# Mutating a nanobody against a DUF7079 protein

An exposed loop phenylalanine is the most distinctive residue of this site on a DUF7079 domain-containing protein from Bacteroidota. It offers a binder both its ring and its backbone, amid largely acidic surroundings. All structures and binding changes here came from computation, with nothing measured at the bench.

Target: MIDHQDIEIRTPVWIALSEFYLDTELTNEDFDRIAAIFQNSGLTLKELKEIDLFEVFTFLQPNLLSIAGAWSGFEEEWLLAHCEKRYRRRKNILHRLNCKFWNIFFYWMRRNCWEQIEKRMSII

Starting nanobody: DVQLVESGGGLVNPGGSLRLSCAASGRTYSIYSMGWFRQAPGKEREFVVAINYRGKTKDAVSLEGRFTISRDNAKNTVYLQINSLRPEDTAVYYCASSTRISRDVDGFEDNISYWGQGTLVTVSS

Predicted complex (target, then binder):
Amino acid sequence: MIDHQDIEIRTPVWIALSEFYLDTELTNEDFDRIAAIFQNSGLTLKELKEIDLFEVFTFLQPNLLSIAGAWSGFEEEWLLAHCEKRYRRRKNILHRLNCKFWNIFFYWMRRNCWEQIEKRMSII
Amino acid sequence: DVQLVESGGGLVNPGGSLRLSCAASGRTYSIYSMGWFRQAPGKEREFVVAINYRGKTKDAVSLEGRFTISRDNAKNTVYLQINSLRPEDTAVYYCASSTRISRDVDGFEDNISYWGQGTLVTVSS
């Protein structure tokens, strides 16, 4: 099993994806930088969206909602531990259904982020 | 793990200028904030200046703007320009890095994850 290599590839991607969940607006310069990180990962747009949905989204989405309170940032160690935990469950059917269910209601909050990345990656 | 290596320290005359560099290597990301502290003989380590990935800066008010930080994200390097050097600026200068993922630089000094080994600046009297 090559989980170590997968985690190394994902680590910069998880950090970049977390920026979609900060309570501040991303700039064009931010999207340029994030798109470069995604391109350097070697992952496809489809793979990046799946990593977002199944490995990042459900534990960071509360920061965009008032329920979790306001956050100005994430500690790296905390972020990576929670992303890795979800990476290990990424193929679990119940986990995937839960992520997809919540995504129906909350994807609109990060839809613009993905539109900006798609323009820069030229993959459509 | 991140490794921080300072350089550029040395002996300078009062009123002179000096430029310190700090190169980050290892698992470092441009989103992290970086900054400088210093420790004079017999004193506590004190915050000098910090910069985030967008170039937003914070400096210690007591330093009267004589300390300017800049960043080269492509090289994972920050620079400290020290102007109008005074004997009381004699200290070991430490590079520091925060791994907090944030667009703000406030609170940098409370969230340091990595320290450099330090570089000595001596201002002759």

Numbering is sequential along each chain, not Kabat or IMGT. Residues are the nanobody's unless marked as the target's.

In the starting model, CDR3 residue I101 lay against that phenylalanine, target F74, and the two backbones were hydrogen-bonded. CDR1 reached target P12, I15, E19 and E76, while CDR2 met target D30 and R33. Each trial modified the working design, meaning the best so far.

## Trial 1: R27F and R103Y

With R27F and R103Y present, predicted binding appeared greatly diminished. R27 in CDR1 had formed a salt bridge with target E76. R103 in CDR3 had hydrogen-bonded to target T24 and the E19 backbone. The variant had no reliable pose, leaving the cause unresolved, and the starting design stayed.

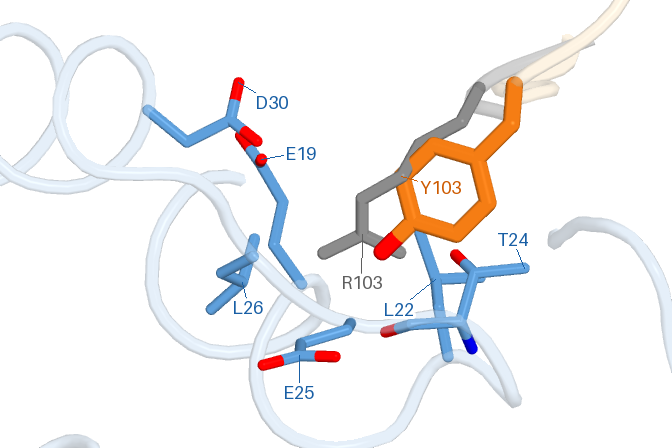
R103Y overlaid on the earlier pose near target E19, L22 and T24, with the old side chain gray, the new one orange and target residues blue. Here and below, any dashes link polar atoms that lie close in one sampled model; the text follows the consensus of the predictions, so the two can differ.

## Trial 2: Y53N and R103L

Under Y53N and R103L, the modelled interaction was strongly disfavoured. Y53 had hydrogen-bonded to target D30 and rested against target R33. Asparagine has less reach, and leucine lacks arginine's hydrogen-bonding groups. Either could have mattered, but no dependable pose emerged, and both were dropped.

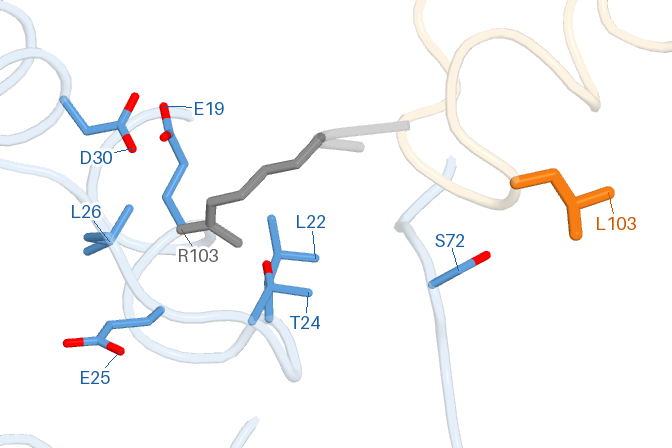
R103L overlaid on the earlier pose near target E19, L22, T24 and L26.

## Trial 3: Y53W and R100Y

Y53W with R100Y is worth a look, because it improved predicted binding. Y100 gave up arginine's salt bridge with target E75 but lay along the whole target S72–E75 stretch, hydrogen-bonding to S72 and the G73 backbone. W53 lost tyrosine's hydrogen bond and leaned on target E19 and D30. Y32 also shifted from target E76 to I15 and E19.

Broad ring contact may suit this glycine-containing loop better than a charge pair, though neither mutation was isolated. Both entered the working design.

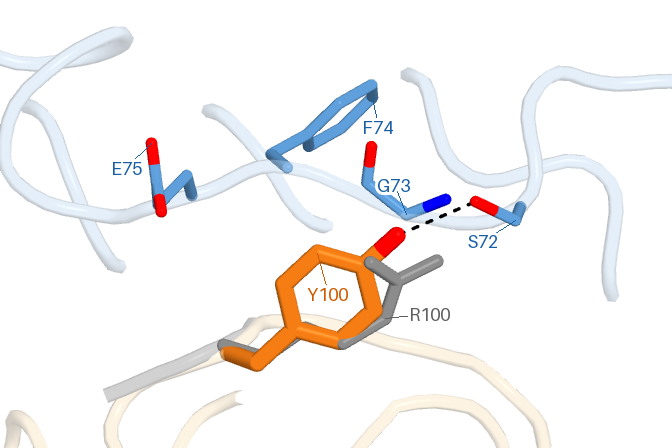
R100Y beside target S72, G73, F74 and E75.

## Trial 4: Y29H and R54N

Versus the working design, Y29H with R54N was predicted to bind far worse. Y29 had covered target P12 and I15, while R54 had made a salt bridge with target D30 and a hydrogen bond to the target E25 backbone. Neither shorter replacement held a consistent contact, suggesting that two anchors had gone at once. The pair was discarded.

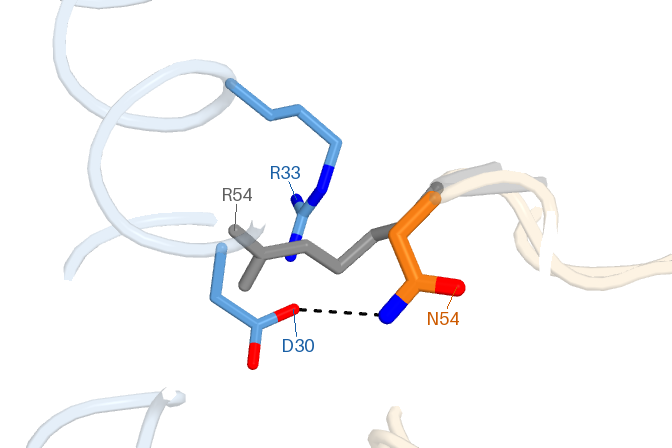
R54N near target D30 and R33, with the old binder overlaid on the new pose.

## Trial 5: Y29W and I101M

With the binder carrying Y29W and I101M, expected affinity fell sharply. I101 had nestled against target L22 and F74. Methionine is also hydrophobic but more flexible, and tryptophan needs more room than Y29 did. Poor fit was plausible, but the pose was too uncertain to tell. Neither was kept.

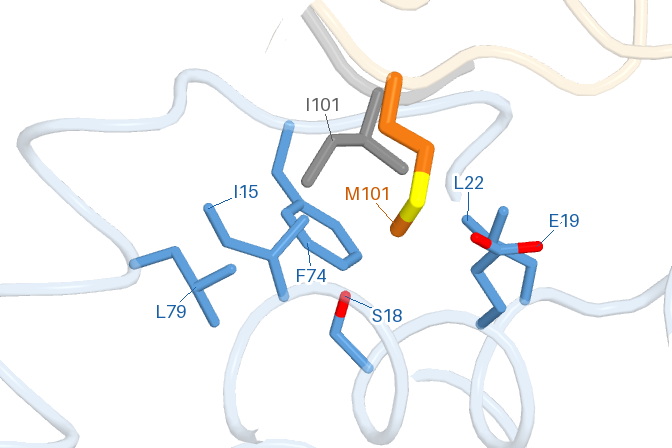
I101M among target I15, L22, F74 and L79.

## Trial 6: Y100F and S102P

Predicted affinity after Y100F and S102P was much reduced. F100 still covered target S72–E75 but lost both of tyrosine's hydrogen bonds. P102 only grazed the loop, where serine had bonded to the target S72 backbone. R103 gained a salt bridge with target D23, which apparently could not offset the lost polar contacts. Both mutations were dropped.

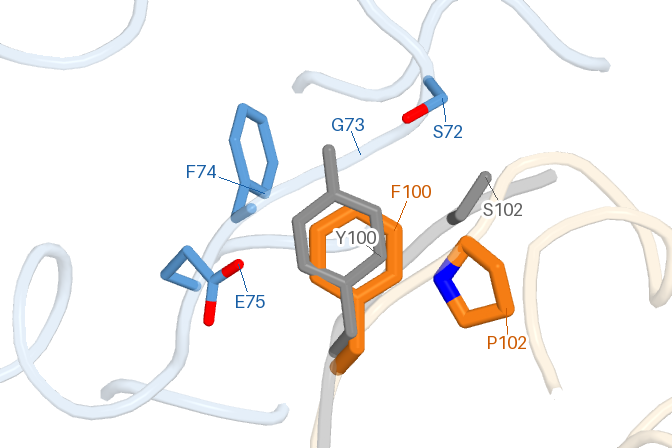
Y100F and S102P beside target S72–E75.

## Trial 7: R54L and S102Q

In the presence of R54L and S102Q, modelled binding appeared much weaker. Leucine cannot reproduce R54's salt bridge with target D30, and glutamine may be too long for serine's place beside target S72. Without a trustworthy pose these remained guesses, and the working design stood.

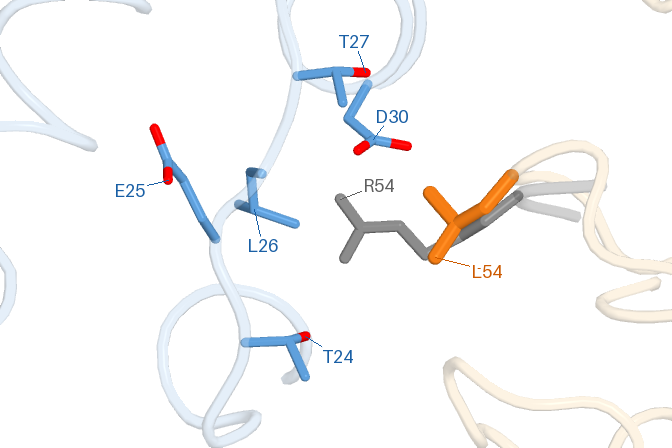
R54L near target T24, E25 and D30.

## Trial 8: Y32N

Under Y32N, the predicted interaction was disfavoured. Y32 had packed against the target helix at I15 and E19 and hydrogen-bonded to the glutamate. N32 made no lasting contact, so polarity without reach seemed insufficient. Tyrosine stayed.

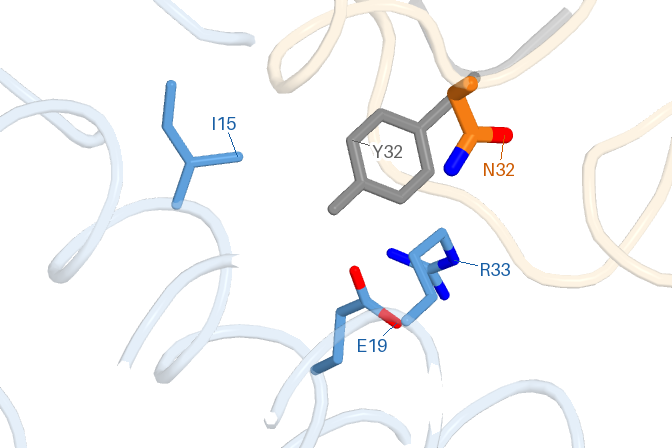
Y32N near target I15, E19 and R33.

## Trial 9: Y32N and S102T

Y32N with S102T deserves a look, because it impaired predicted binding. N32 again lost contact, while T102 preserved the hydrogen bond to the target S72 backbone. The result resembled Y32N alone, suggesting that threonine offered no rescue. Neither was retained.

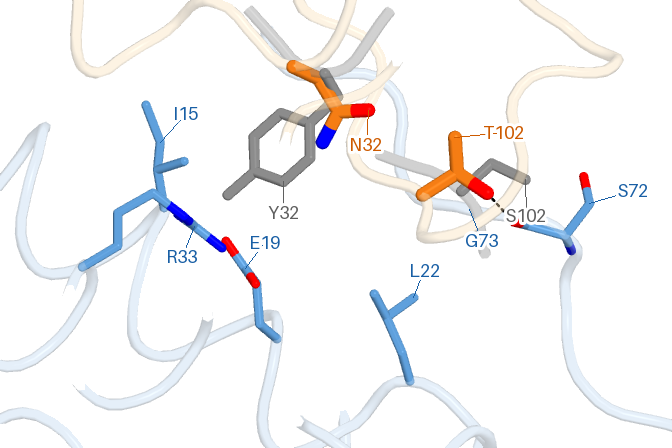
Y32N and S102T near target I15, E19 and S72.

## Trial 10: Y29F and Y32H

Against the working design, Y29F with Y32H was computed to bind far worse. F29 still covered target P12 and I15. H32 kept the hydrogen bond to target E19 but lost tyrosine's packing there and on target I15. That loss may have contributed, though these modest changes did not fully explain so large a drop. The pair was set aside.

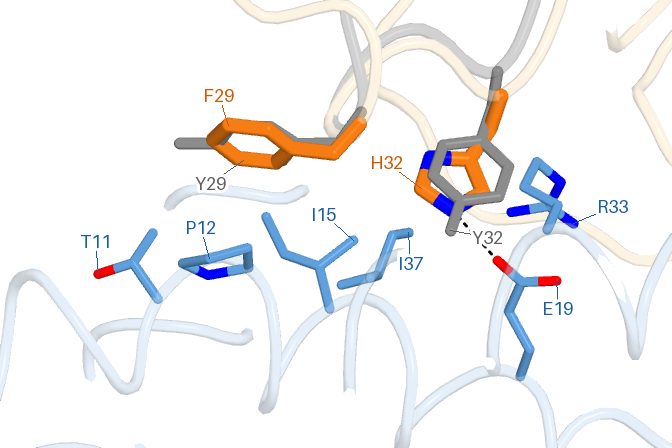
Y29F and Y32H near target P12, I15 and E19.

## Trial 11: R103Y

With the binder carrying R103Y alone, expected affinity rose. R103 had by now been touching only target T24. Y103 packed against target L22, T24, L26 and D30 and hydrogen-bonded to target E19, D30 and R33. A ring with a hydroxyl apparently suited this mixed hydrophobic and charged surface, and it was carried forward.

Trial 1 had included the same mutation, so its outcome may have reflected R27F or the different background.

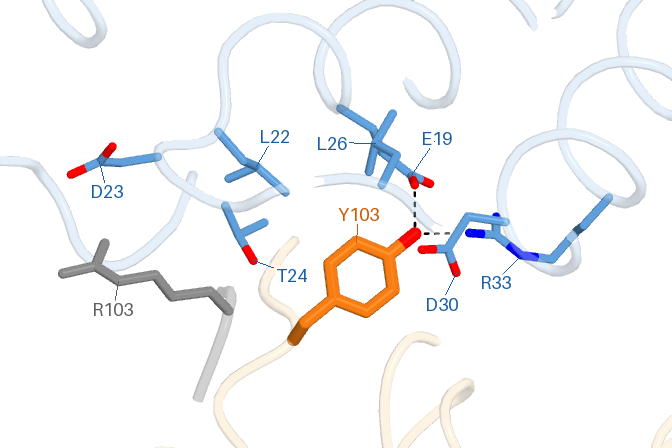
R103Y among target E19, L22, T24, L26, D30 and R33.

## Trial 12: S33G and W53Y

Predicted affinity after S33G and W53Y was improved. Neither serine nor glycine at position 33 in CDR1 touched the target consistently, and the restored Y53 rested on target R33, as W53 had by then. Y103 gained a hydrogen bond to the target D23 backbone but lost several other contacts. The contacts did not explain the gain, although glycine might have let the loops settle differently. Both joined the working design.

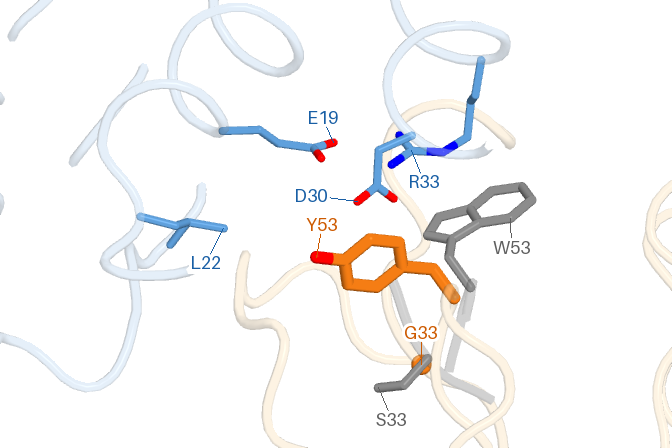
W53Y and S33G near target E19, D30 and R33.

## Trial 13: Y32W and S102A

With Y32W and S102A present, predicted binding appeared greatly diminished. Both removed a hydroxyl from a hydrogen-bonding residue: Y32 had bonded to target E19, and S102 to the target S72 backbone. No credible pose was available to separate their effects, and neither was kept.

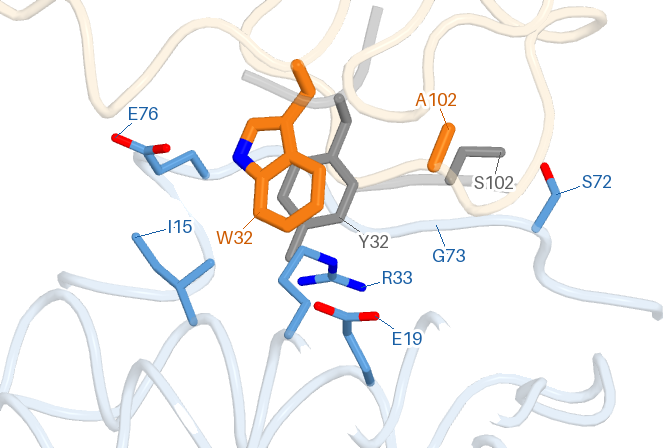
Y32W and S102A near target I15, E19 and S72.

## Trial 14: R54Y

Under R54Y, the modelled interaction was strongly disfavoured. Y54 hydrogen-bonded to target E19 and packed on target L22 and D30. However, arginine's salt bridge with target D30 disappeared, as did its hydrogen bonds to target T24 and the E25 backbone. Together with the asparagine and leucine variants, this suggested a need for a long, positive hydrogen-bond donor. R54 stayed.

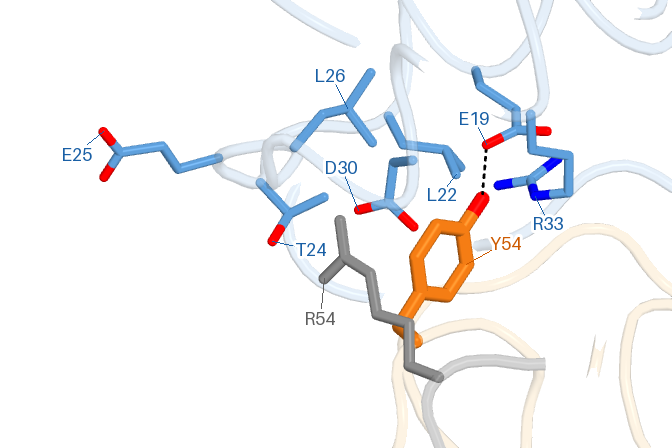
R54Y near target E19, T24, E25 and D30.

## Trial 15: Y53N

Y53N merits a look, because it severely impaired predicted binding. N53 still touched target R33 and added a hydrogen bond to it through its own backbone, while Y103 lost its bond to target D23. A large ring here, whether tyrosine or tryptophan, may help support the neighbouring CDR3. Y53 was retained.

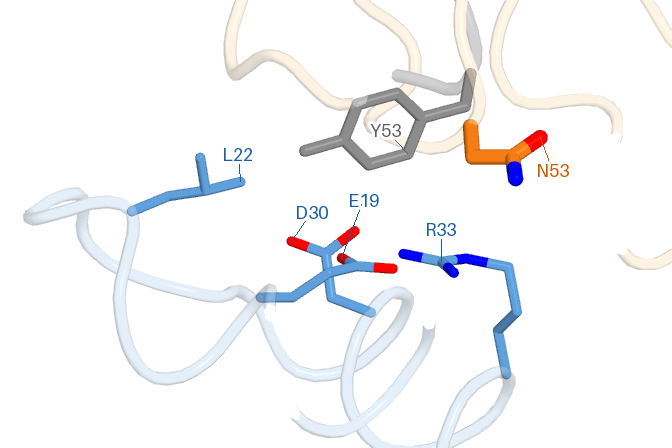
Y53N near target E19, D30 and R33.

## Trial 16: Y100R and Y103R

Versus the working design, Y100R with Y103R was predicted to bind far worse. R100 and R103 formed salt bridges with target E75 and E19 respectively. But position 100 lost its packing on target F74 and its bond to the target G73 backbone, and Y32 swung from target I15 and E19 back to E76. The charge pairs seemingly could not replace the aromatic fit, so both tyrosines stayed.

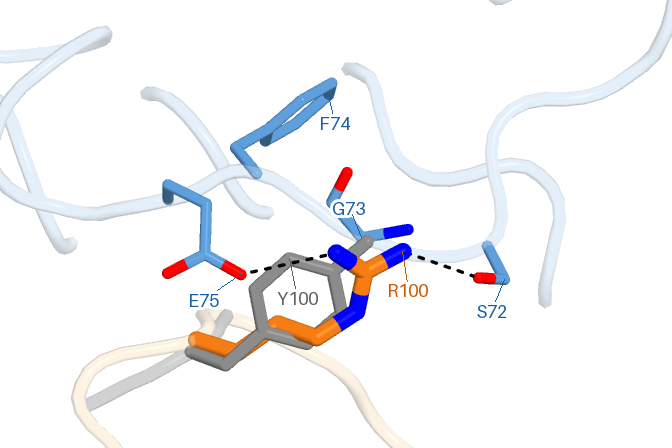
Y100R beside target S72, G73, F74 and E75.

## The best design

The trial 12 design was the best overall, carrying S33G, R100Y and R103Y. It had a confidently modelled interface and was predicted to bind far better than the start.

Final nanobody: DVQLVESGGGLVNPGGSLRLSCAASGRTYSIYGMGWFRQAPGKEREFVVAINYRGKTKDAVSLEGRFTISRDNAKNTVYLQINSLRPEDTAVYYCASSTYISYDVDGFEDNISYWGQGTLVTVSS

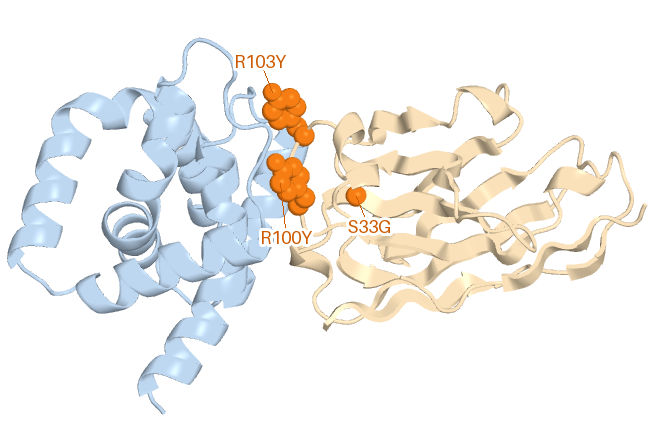
The final complex, with the target pale blue, the binder pale orange and side chains that differ from the start as orange spheres.

## What this target wants

The predictions favoured tyrosines in CDR3: Y100 along target S72–E75 and Y103 against target D23 and T24. Between them, hydrophobic I101 covered target I15, L22 and F74, and small, polar S102 bonded to the target S72 backbone. They also favoured Y29 and Y32 over the target's P12–E19 helix, a large ring at 53 beside target R33, and arginine at 54 for target D30.

The models argued against shrinking Y32 or Y53, replacing R54, or adding arginines simply because the site is acidic. Support for Y29, G33, I101 and S102 was less direct, since those positions only ever changed alongside another.